The target was universal stress protein UspA, or a related nucleotide-binding protein, from Dehalogenimonas.

Target sequence: MFRKVLYPTDFSEVATRALEYIKQLKPAGAQEVVILHILDRKELRNLALLGGVTGNYPIDLNTEFKRLENEHLENVRNIVNELKTAGFSAKGIVREGNPLAEILKTAEDEAVSVIVIGSTGKSNLQETILGSVSEGVIKRSCQPVLIIKRDTRQGGHV

Starting binder sequence: DDDEFDELIRLMEEAEKEGDDEDDKEIFDKDATVEFYFNGYNPDGKKKQMSFVYYSGFTKKQFRKMVKLFAKLAELWKKRR

A model of the two together, with the target as the first chain:
């Protein structure tokens, strides 16, 4: 039974929607959720450099990294609290690195029973970062994987 | 495997007797598709994947039934290798 859930999130709408599915796992026997957010170092560097080119000169990359990290930690903390209110045992983890590798590693290290990922469909014009790595998770995971896909063909929430 | 199939039928029948009718009245997420994946290994050590796709139009009760069924199938798949 799926007692311990790994929930990777990039805070996108589809990832947030997957959270509602995780809440439905509670009556089905789920008890613990590990919230995982991965900061992509390449993306962080690109954002910091863009900030320096369009704004302050010279750039302080360490300060910009800490600001982004703190913002993401707060987002994770809010999700942890939401899941605790729903009756789960929950903890948040923020990592820096390759999203696929960190998801697979965390799933093993935490001994999760299922990985739940929100994704957009292939026909969607917008793809999230986690949506782009979901194929790798599906192919390589040693744990069951649950993908929540939303079809937004006619711009559903536009 | 007949014994595994009978167990799946029994689990489905038990889910139907569940008394929470409110969760069976409304479509949970009309625009969502749910996909289930599990990677197992054949006796020769080669990787093999089991997958299921459920299209939109399911209730909360139906989703939970799908999850329980998939969890049981994943367990049975491990035993078969």
């Amino acid at each position: 039974m799926f007692r311990k859930v790994l929930y990777p999130t990039d805070f996108s709408e589809v990832a947030t929607r997957a959270l509602e599915y995780i809440k439905q796992l509670k009556p089905a026997g789920a008890q613990e959720v590990v919230i995982l957010h991965i900061l992509d170092r390449k993306e962080l560097r690109n954002l910091a450099l863009l900030g320096g080119v369009t704004g302050n000169y010279p750039i302080d990359l360490n300060t910009e990294f800490k600001r982004l990290e703190n913002e993401h930690l707060e987002n994770v903390r809010n999700i942890v609290n939401e899941l605790k209110t729903a009756g789960f045992s929950a903890k948040g983890i923020v990592r820096e690195g390759n999203p696929l590798a960190e998801i697979l590693k965390t799933a093993e290290d935490e001994a999760v029973s299922v990985i739940v990922i929100g994704s957009t469909g292939k026909s969607n014009l917008q793809e999230t970062i986690l949506g782009s790595v979901s194929e790798g998770v599906i192919k390589r995971s040693c744990q069951p994987v649950l993908i929540i896909k939303r079809d937004t063909r006619q711009g559903g929430h536009v | 495997d007949d014994d595994e199939f009978d167990e799946l039928i029994r689990l489905m029948e038990e889910a139907e007797k569940e008394g929470d009718d409110e969760d069976d009245k409304e479509i949970f997420d009309k625009d969502a598709t749910v996909e289930f994946y599990f990677n197992g290994y054949n006796p020769d050590g080669k990787k093999k994947q089991m997958s299921f796709v459920y299209y939109s139009g399911f209730t909360k009760k139906q989703f939970r039934k799908m999850v329980k069924l998939f969890a049981k199938l994943a367990e049975l798949w491990k035993k078969r290798r």

Nothing was tested at the bench, and all structures and effects on binding are a model's predictions.

## Candidate 1

Changing the binder's tyrosine 37 to tryptophan and asparagine 39 to histidine left the ranking about the same. Both sat in the first strand, which paired with a target strand. Trp37 lost the target's Ile147 but still met Ile138, while His39 preserved the hydrogen bonds to the backbone of Ile138 and Ser141. The starting design remained the baseline.

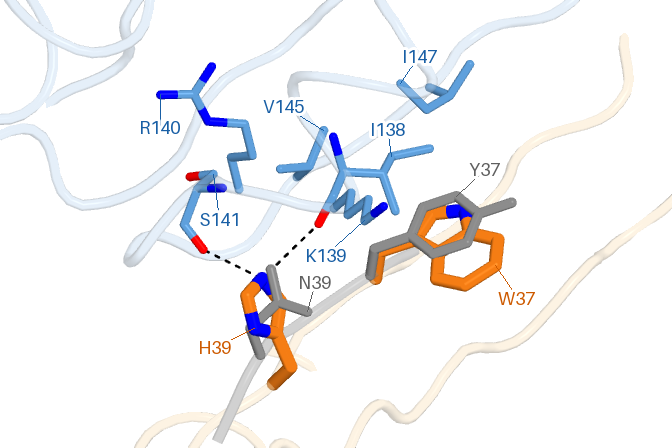
Tyrosine 37 to tryptophan and asparagine 39 to histidine near Ile138, Ser141 and Ile147, with old side chains gray, new ones orange and target residues blue. In every panel, a dashed line is a polar contact in that particular model; only those that persist from model to model count as bonds in the text.

## Candidate 2

With phenylalanine 28 to leucine and asparagine 39 to leucine, the design was predicted to bind worse. Leu28, in a loop, still lay against the target's Tyr21 and Gln24. Leucine's side chain cannot donate hydrogen bonds, and both of Asn39's bonds to the target backbone disappeared, probably the greater cost.

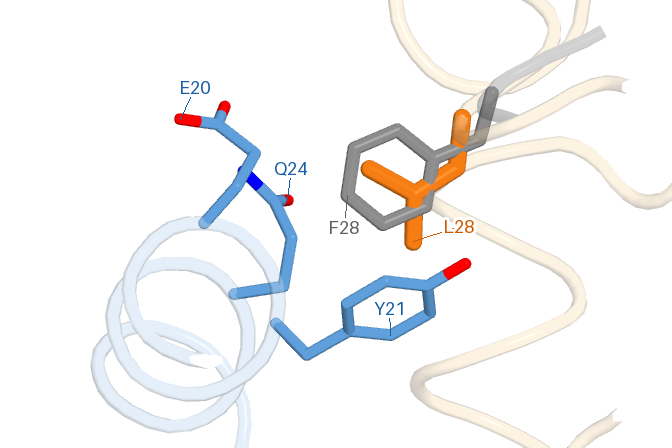
Phenylalanine 28 to leucine beside target Tyr21 and Gln24.

## Candidate 3

Phenylalanine 36 to methionine, with alanine 71 to serine, ranked lower. Within the first strand, Met36 kept the target's Leu146 and also reached Pro144 and Val145. In the second helix, polar Ser71 only grazed the target's Met1 and Phe2, where alanine had nestled. The binder's Phe63 also lost Leu146, so looser helix packing may have outweighed the strand's gains.

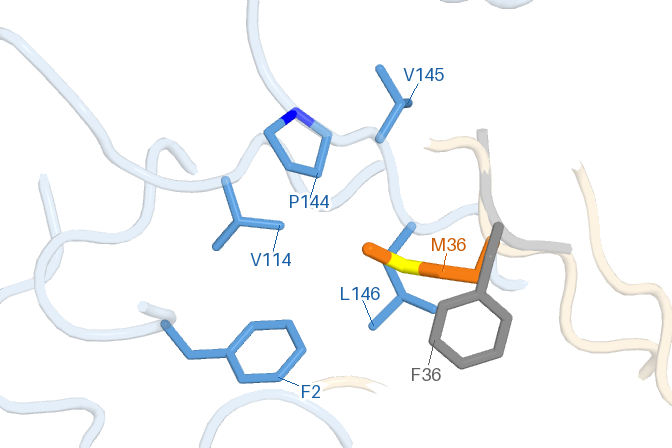
Phenylalanine 36 to methionine among target Pro144, Val145 and Leu146.

## Candidate 4

Threonine 33 to proline and glutamate 75 to methionine made the design far less likely to bind, by the model. Pro33 kept a backbone bond to the target's Lys149, and position 75 stayed peripheral. In the preceding loop, however, Asp29 lost its hydrogen bond to the target's Tyr21 and Asp31 its salt bridge to Arg150. A rigid proline at the start of the strand may have strained that loop.

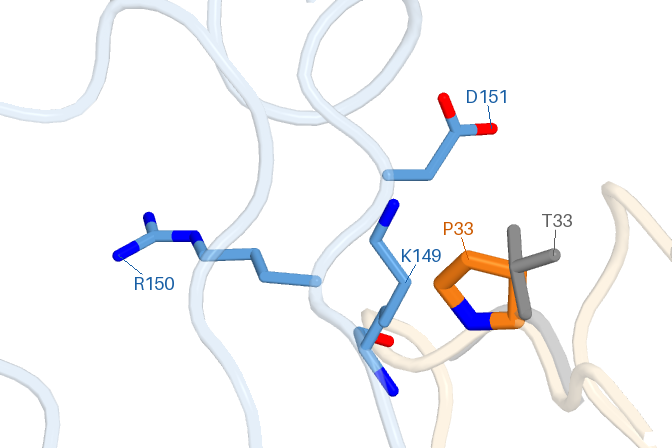
Threonine 33 to proline near target Lys149, Arg150 and Asp151.

## Candidate 5

A weaker binder was expected from glutamate 35 to lysine and asparagine 39 to glutamine. Glu35 had formed a salt bridge with the target's Lys149, whereas Lys35 put two positive charges together. Gln39, though still an amide, missed the bonds to the target's Ile138 and Ser141, perhaps because of its extra length. Either could have hurt.

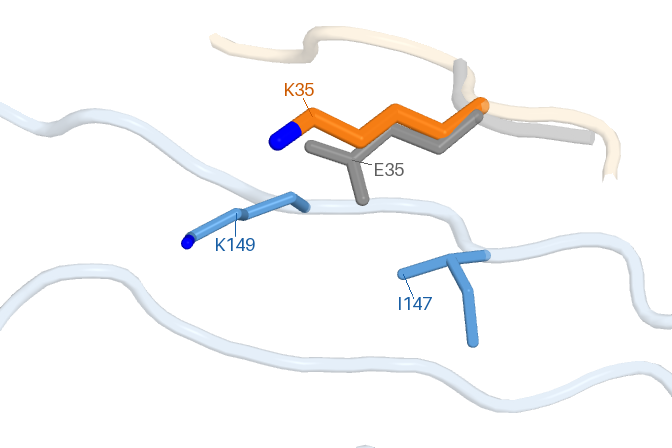
Glutamate 35 to lysine beside target Ile147 and Lys149.

## Candidate 6

Phenylalanine 63 to methionine and valine 67 to aspartate, both in the second helix, ranked far lower. Phe63 had spanned the target's Tyr21, Gln24, Leu25 and Leu146, of which methionine kept only Leu25. Asp67 bonded to the backbone of the target's Met1 and Phe2, but brought charge into a largely nonpolar patch. Both substitutions plausibly spoiled the hydrophobic fit.

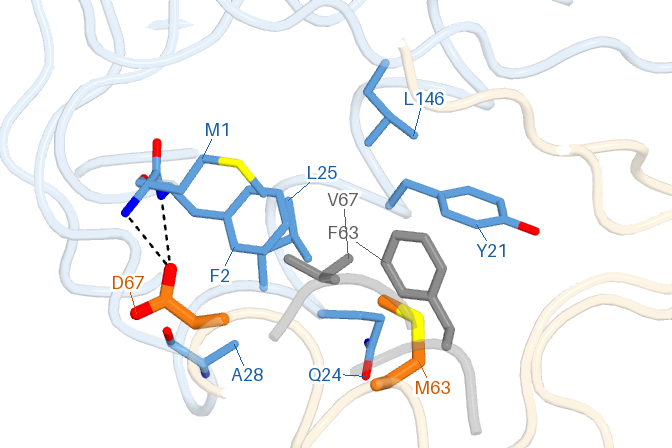
Phenylalanine 63 to methionine and valine 67 to aspartate facing target Phe2, Tyr21, Leu25 and Leu146.

## Candidate 7

Predicted binding worsened with aspartate 31 to asparagine and glutamate 35 to valine. Both positions kept their backbone bonds, but the neutral side chains gave up salt bridges to the target's Arg150 and Lys149, respectively. This basic stretch of the target seemed to favor acidic partners.

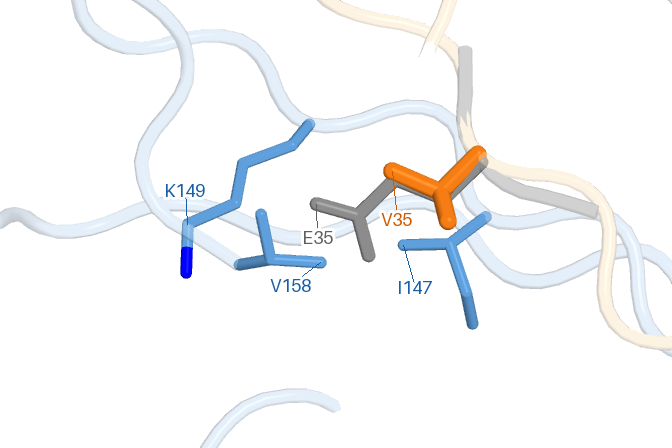
Glutamate 35 to valine near target Ile147 and Lys149.

## Candidate 8

Phenylalanine 70 to alanine, with glutamate 75 to aspartate, was predicted to bind better. Both lay late in the second helix. Ala70 still met the target's Phe2 without the ring, and Asp75, like glutamate, only brushed Met1. Less bulk may have let the helix settle, but the contacts did not explain the gain. This candidate became the baseline.

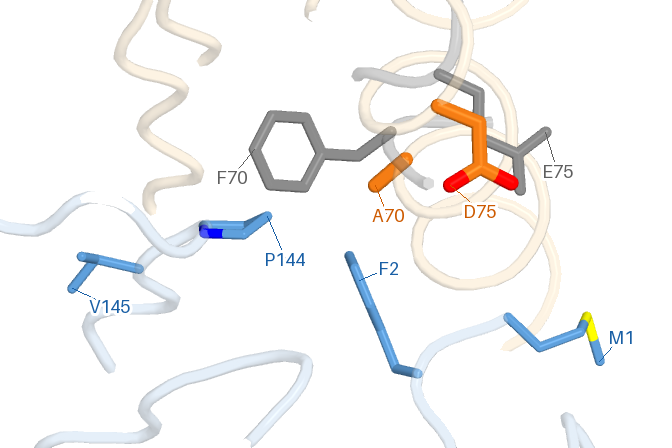
Phenylalanine 70 to alanine and glutamate 75 to aspartate near target Met1, Phe2 and Pro144.

## Candidate 9

Phenylalanine 63 to isoleucine and alanine 71 to asparagine gave what was expected to be a much weaker binder. Ile63 reached only the target's Gln24, and Asn71 sat loosely by Met1 and Phe2. The binder's Lys60 and Arg64 also lost contacts, suggesting that the helix had shifted. Hydrophobicity alone did not reproduce the ring's reach.

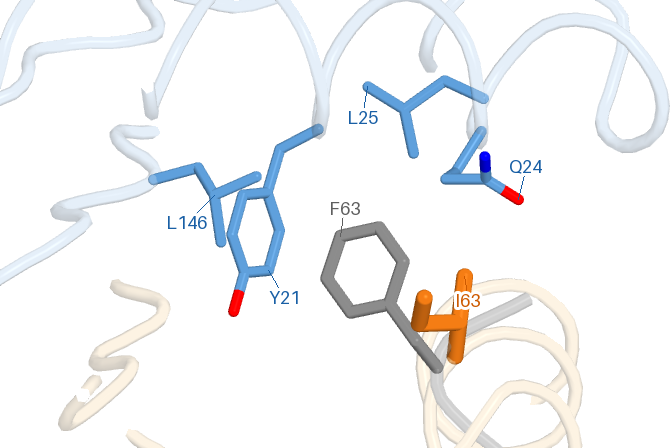
Phenylalanine 63 to isoleucine amid target Tyr21, Gln24, Leu25 and Leu146.

## Candidate 10

The ranking fell steeply with glutamate 35 to aspartate and glutamine 49 to asparagine, each a side chain shorter by one carbon. Asp35 retained the salt bridge but no longer lay along the target's Lys149. Asn49, in the second strand, lost the hydrogen bond to the backbone of the target's Ile138. Length appeared to matter at one or both positions.

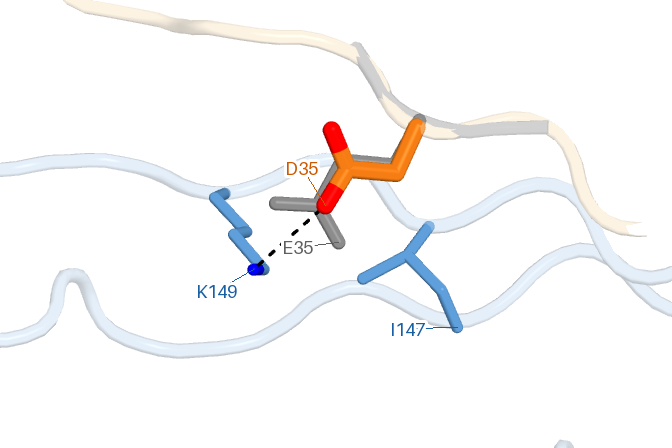
Glutamate 35 to aspartate beside target Ile147 and Lys149.

## Candidate 11

By the model, phenylalanine 38 to leucine with alanine 71 to lysine was much less likely to bind. Leu38, in the first strand, kept the target's Pro144 and added Met1. Lys71 bonded to the backbone of the target's Ala28 but lost Phe2. The binder's Val34, Asn39 and Phe63 also lost contacts, hinting at a wider displacement.

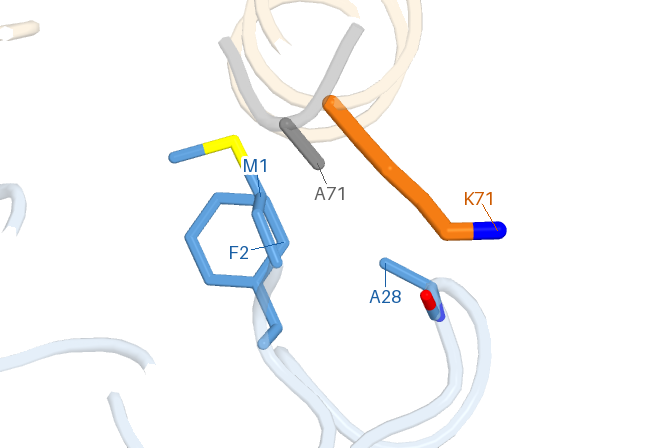
Alanine 71 to lysine near target Met1, Phe2 and Ala28.

## Candidate 12

Threonine 33 to serine and valine 67 to alanine ranked higher. Ser33 kept the strand pairing and added a side-chain hydrogen bond to the backbone of the target's Lys149, while the binder's Ser56 gained one to Asp151. Ala67 only skimmed the target's Phe2, Leu25 and Ala28, which valine had pressed against. The new bonds may have helped, though neither substitution was tested alone. Both joined the baseline.

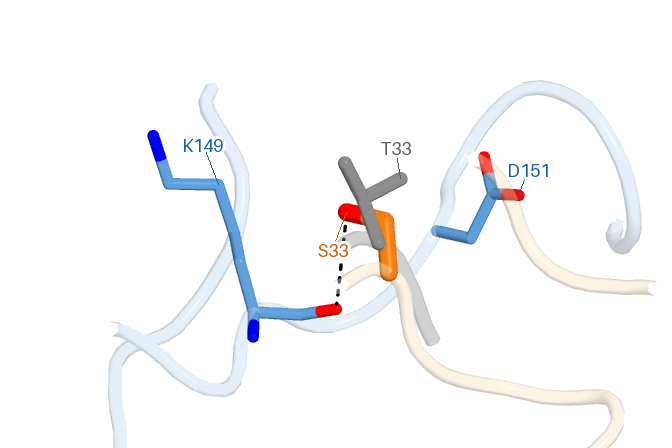
Threonine 33 to serine beside target Lys149 and Asp151.

## Candidate 13

Serine 56 to proline and lysine 68 to isoleucine made no clear difference to predicted binding. Proline, lacking both a hydroxyl and a backbone NH, lost the loop's bonds to the target's Asp151. Ile68, in the second helix, kept the target's Pro27 but not Ala28. These contacts seemed dispensable, and the baseline stood.

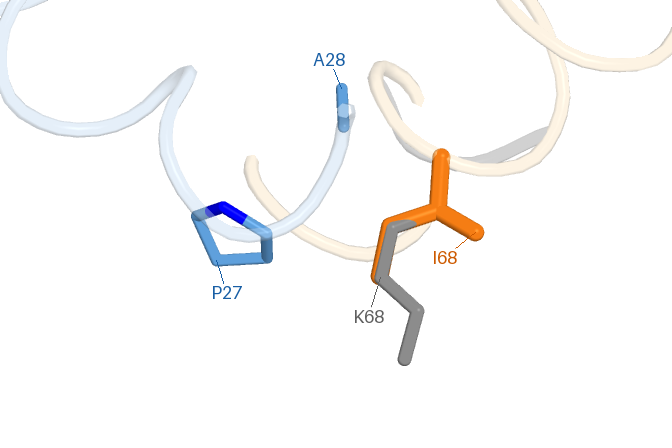
Lysine 68 to isoleucine near target Pro27 and Ala28.

## Candidate 14

Phenylalanine 63 to tyrosine, together with alanine 71 to glutamate, was predicted to bind worse. Tyr63 kept the ring's contacts and bonded to the backbone of the target's Tyr21, while Glu71 bonded to that of Met1 and Phe2. The contacts alone did not explain the drop, although shielding a hydroxyl or a charge from water can cost more than new bonds repay.

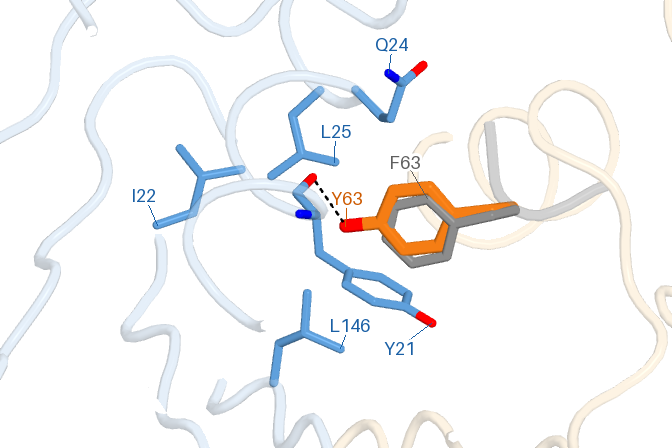
Phenylalanine 63 to tyrosine among target Tyr21, Gln24, Leu25 and Leu146.

## Candidate 15

Phenylalanine 28 to leucine and alanine 67 to serine ranked about level with the baseline, which was kept. Leu28 lost the target's Glu20 but held Tyr21 and Gln24, and Ser67 stayed in only light contact. Leucine's apparent tolerance here supported the inference that position 39 had caused the decline in candidate 2.

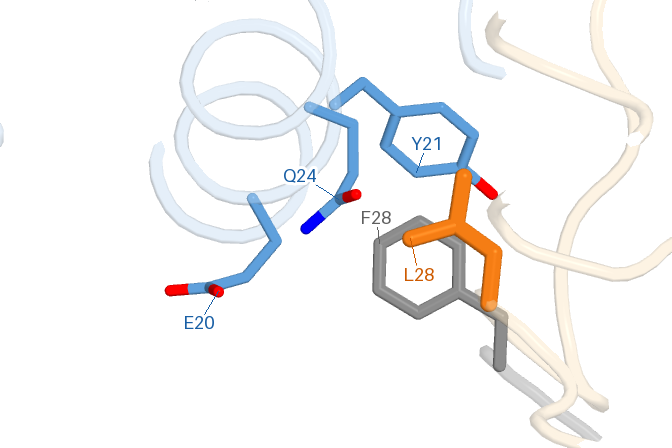
Phenylalanine 28 to leucine beside target Glu20, Tyr21 and Gln24.

## Candidate 16

Phenylalanine 36 to proline and lysine 68 to asparagine ranked far lower. The model could not place the binder reliably, so no new contacts could be read. Phe36 had rested on the target's Leu146, and Lys68 on Pro27 and Ala28. Proline fits poorly in the middle of a strand and was the likelier cause.

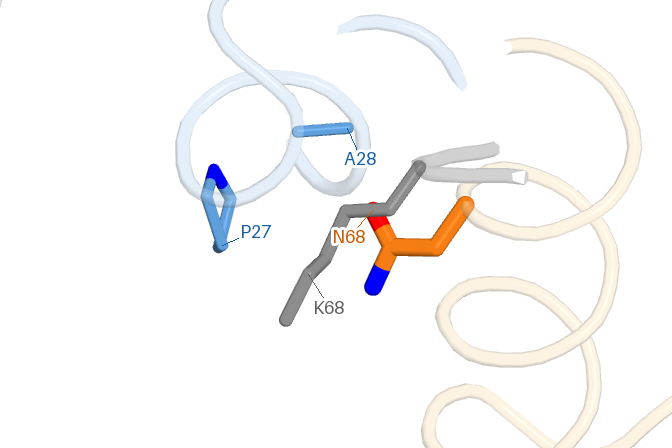
Lysine 68 to asparagine, with target Pro27 and Ala28.

## Candidate 17

A much weaker binder was expected from phenylalanine 58 to tyrosine and alanine 70 to leucine. Tyr58, in a loop, added a hydrogen bond to the target's Tyr21, and Leu70 still met Phe2. The binder's Phe63, however, lost the target's Leu146, and Ser56 lost a bond to Asp151. Renewed bulk at position 70 may have shifted the helix, but the size of the drop was unexplained.

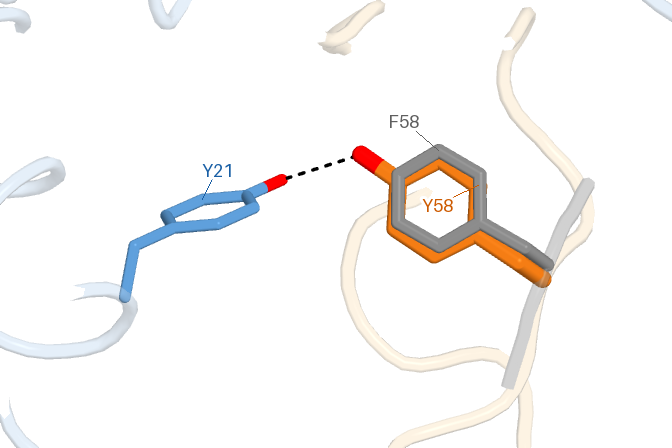
Phenylalanine 58 to tyrosine beside target Tyr21.

## Overall design and target preferences

The best design was candidate 12, which ranked above the start and had a confidently predicted interface. It carried threonine 33 to serine, valine 67 to alanine, phenylalanine 70 to alanine and glutamate 75 to aspartate.

Final binder sequence: DDDEFDELIRLMEEAEKEGDDEDDKEIFDKDASVEFYFNGYNPDGKKKQMSFVYYSGFTKKQFRKMAKLAAKLADLWKKRR

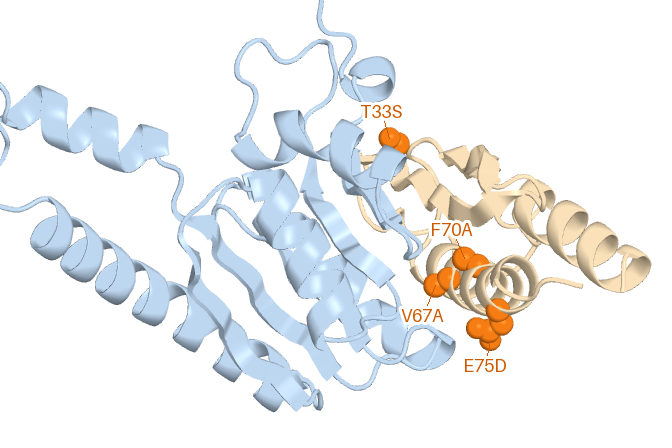
The final complex, with the target pale blue, the binder pale orange and side chains that differ from the start as orange spheres.

Because substitutions came in pairs, preferences at single positions remained inferences. The predictions favored a binder strand, positions 33 to 39, paired with the target's Val145, Ile147 and Lys149. It worked best with serine at 33, glutamate at 35 facing Lys149, and aromatic rings at 36 to 38. The backbone around the target's Ile138 and Ser141 called for donors of suitable reach: asparagine or histidine at 39 and glutamine at 49. Acidic loop residues at 29 and 31 complemented the target's Arg17 and, in some models, Arg150.

On the helix, the predictions favored phenylalanine at 63 across the target's Tyr21, Gln24, Leu25 and Leu146, with small side chains at 67, 70 and 71 near its N-terminus. They disfavored proline in the paired strand, loss of the negative charge at 35, aspartate at 67, and polar or charged residues at 71, even where these made new hydrogen bonds.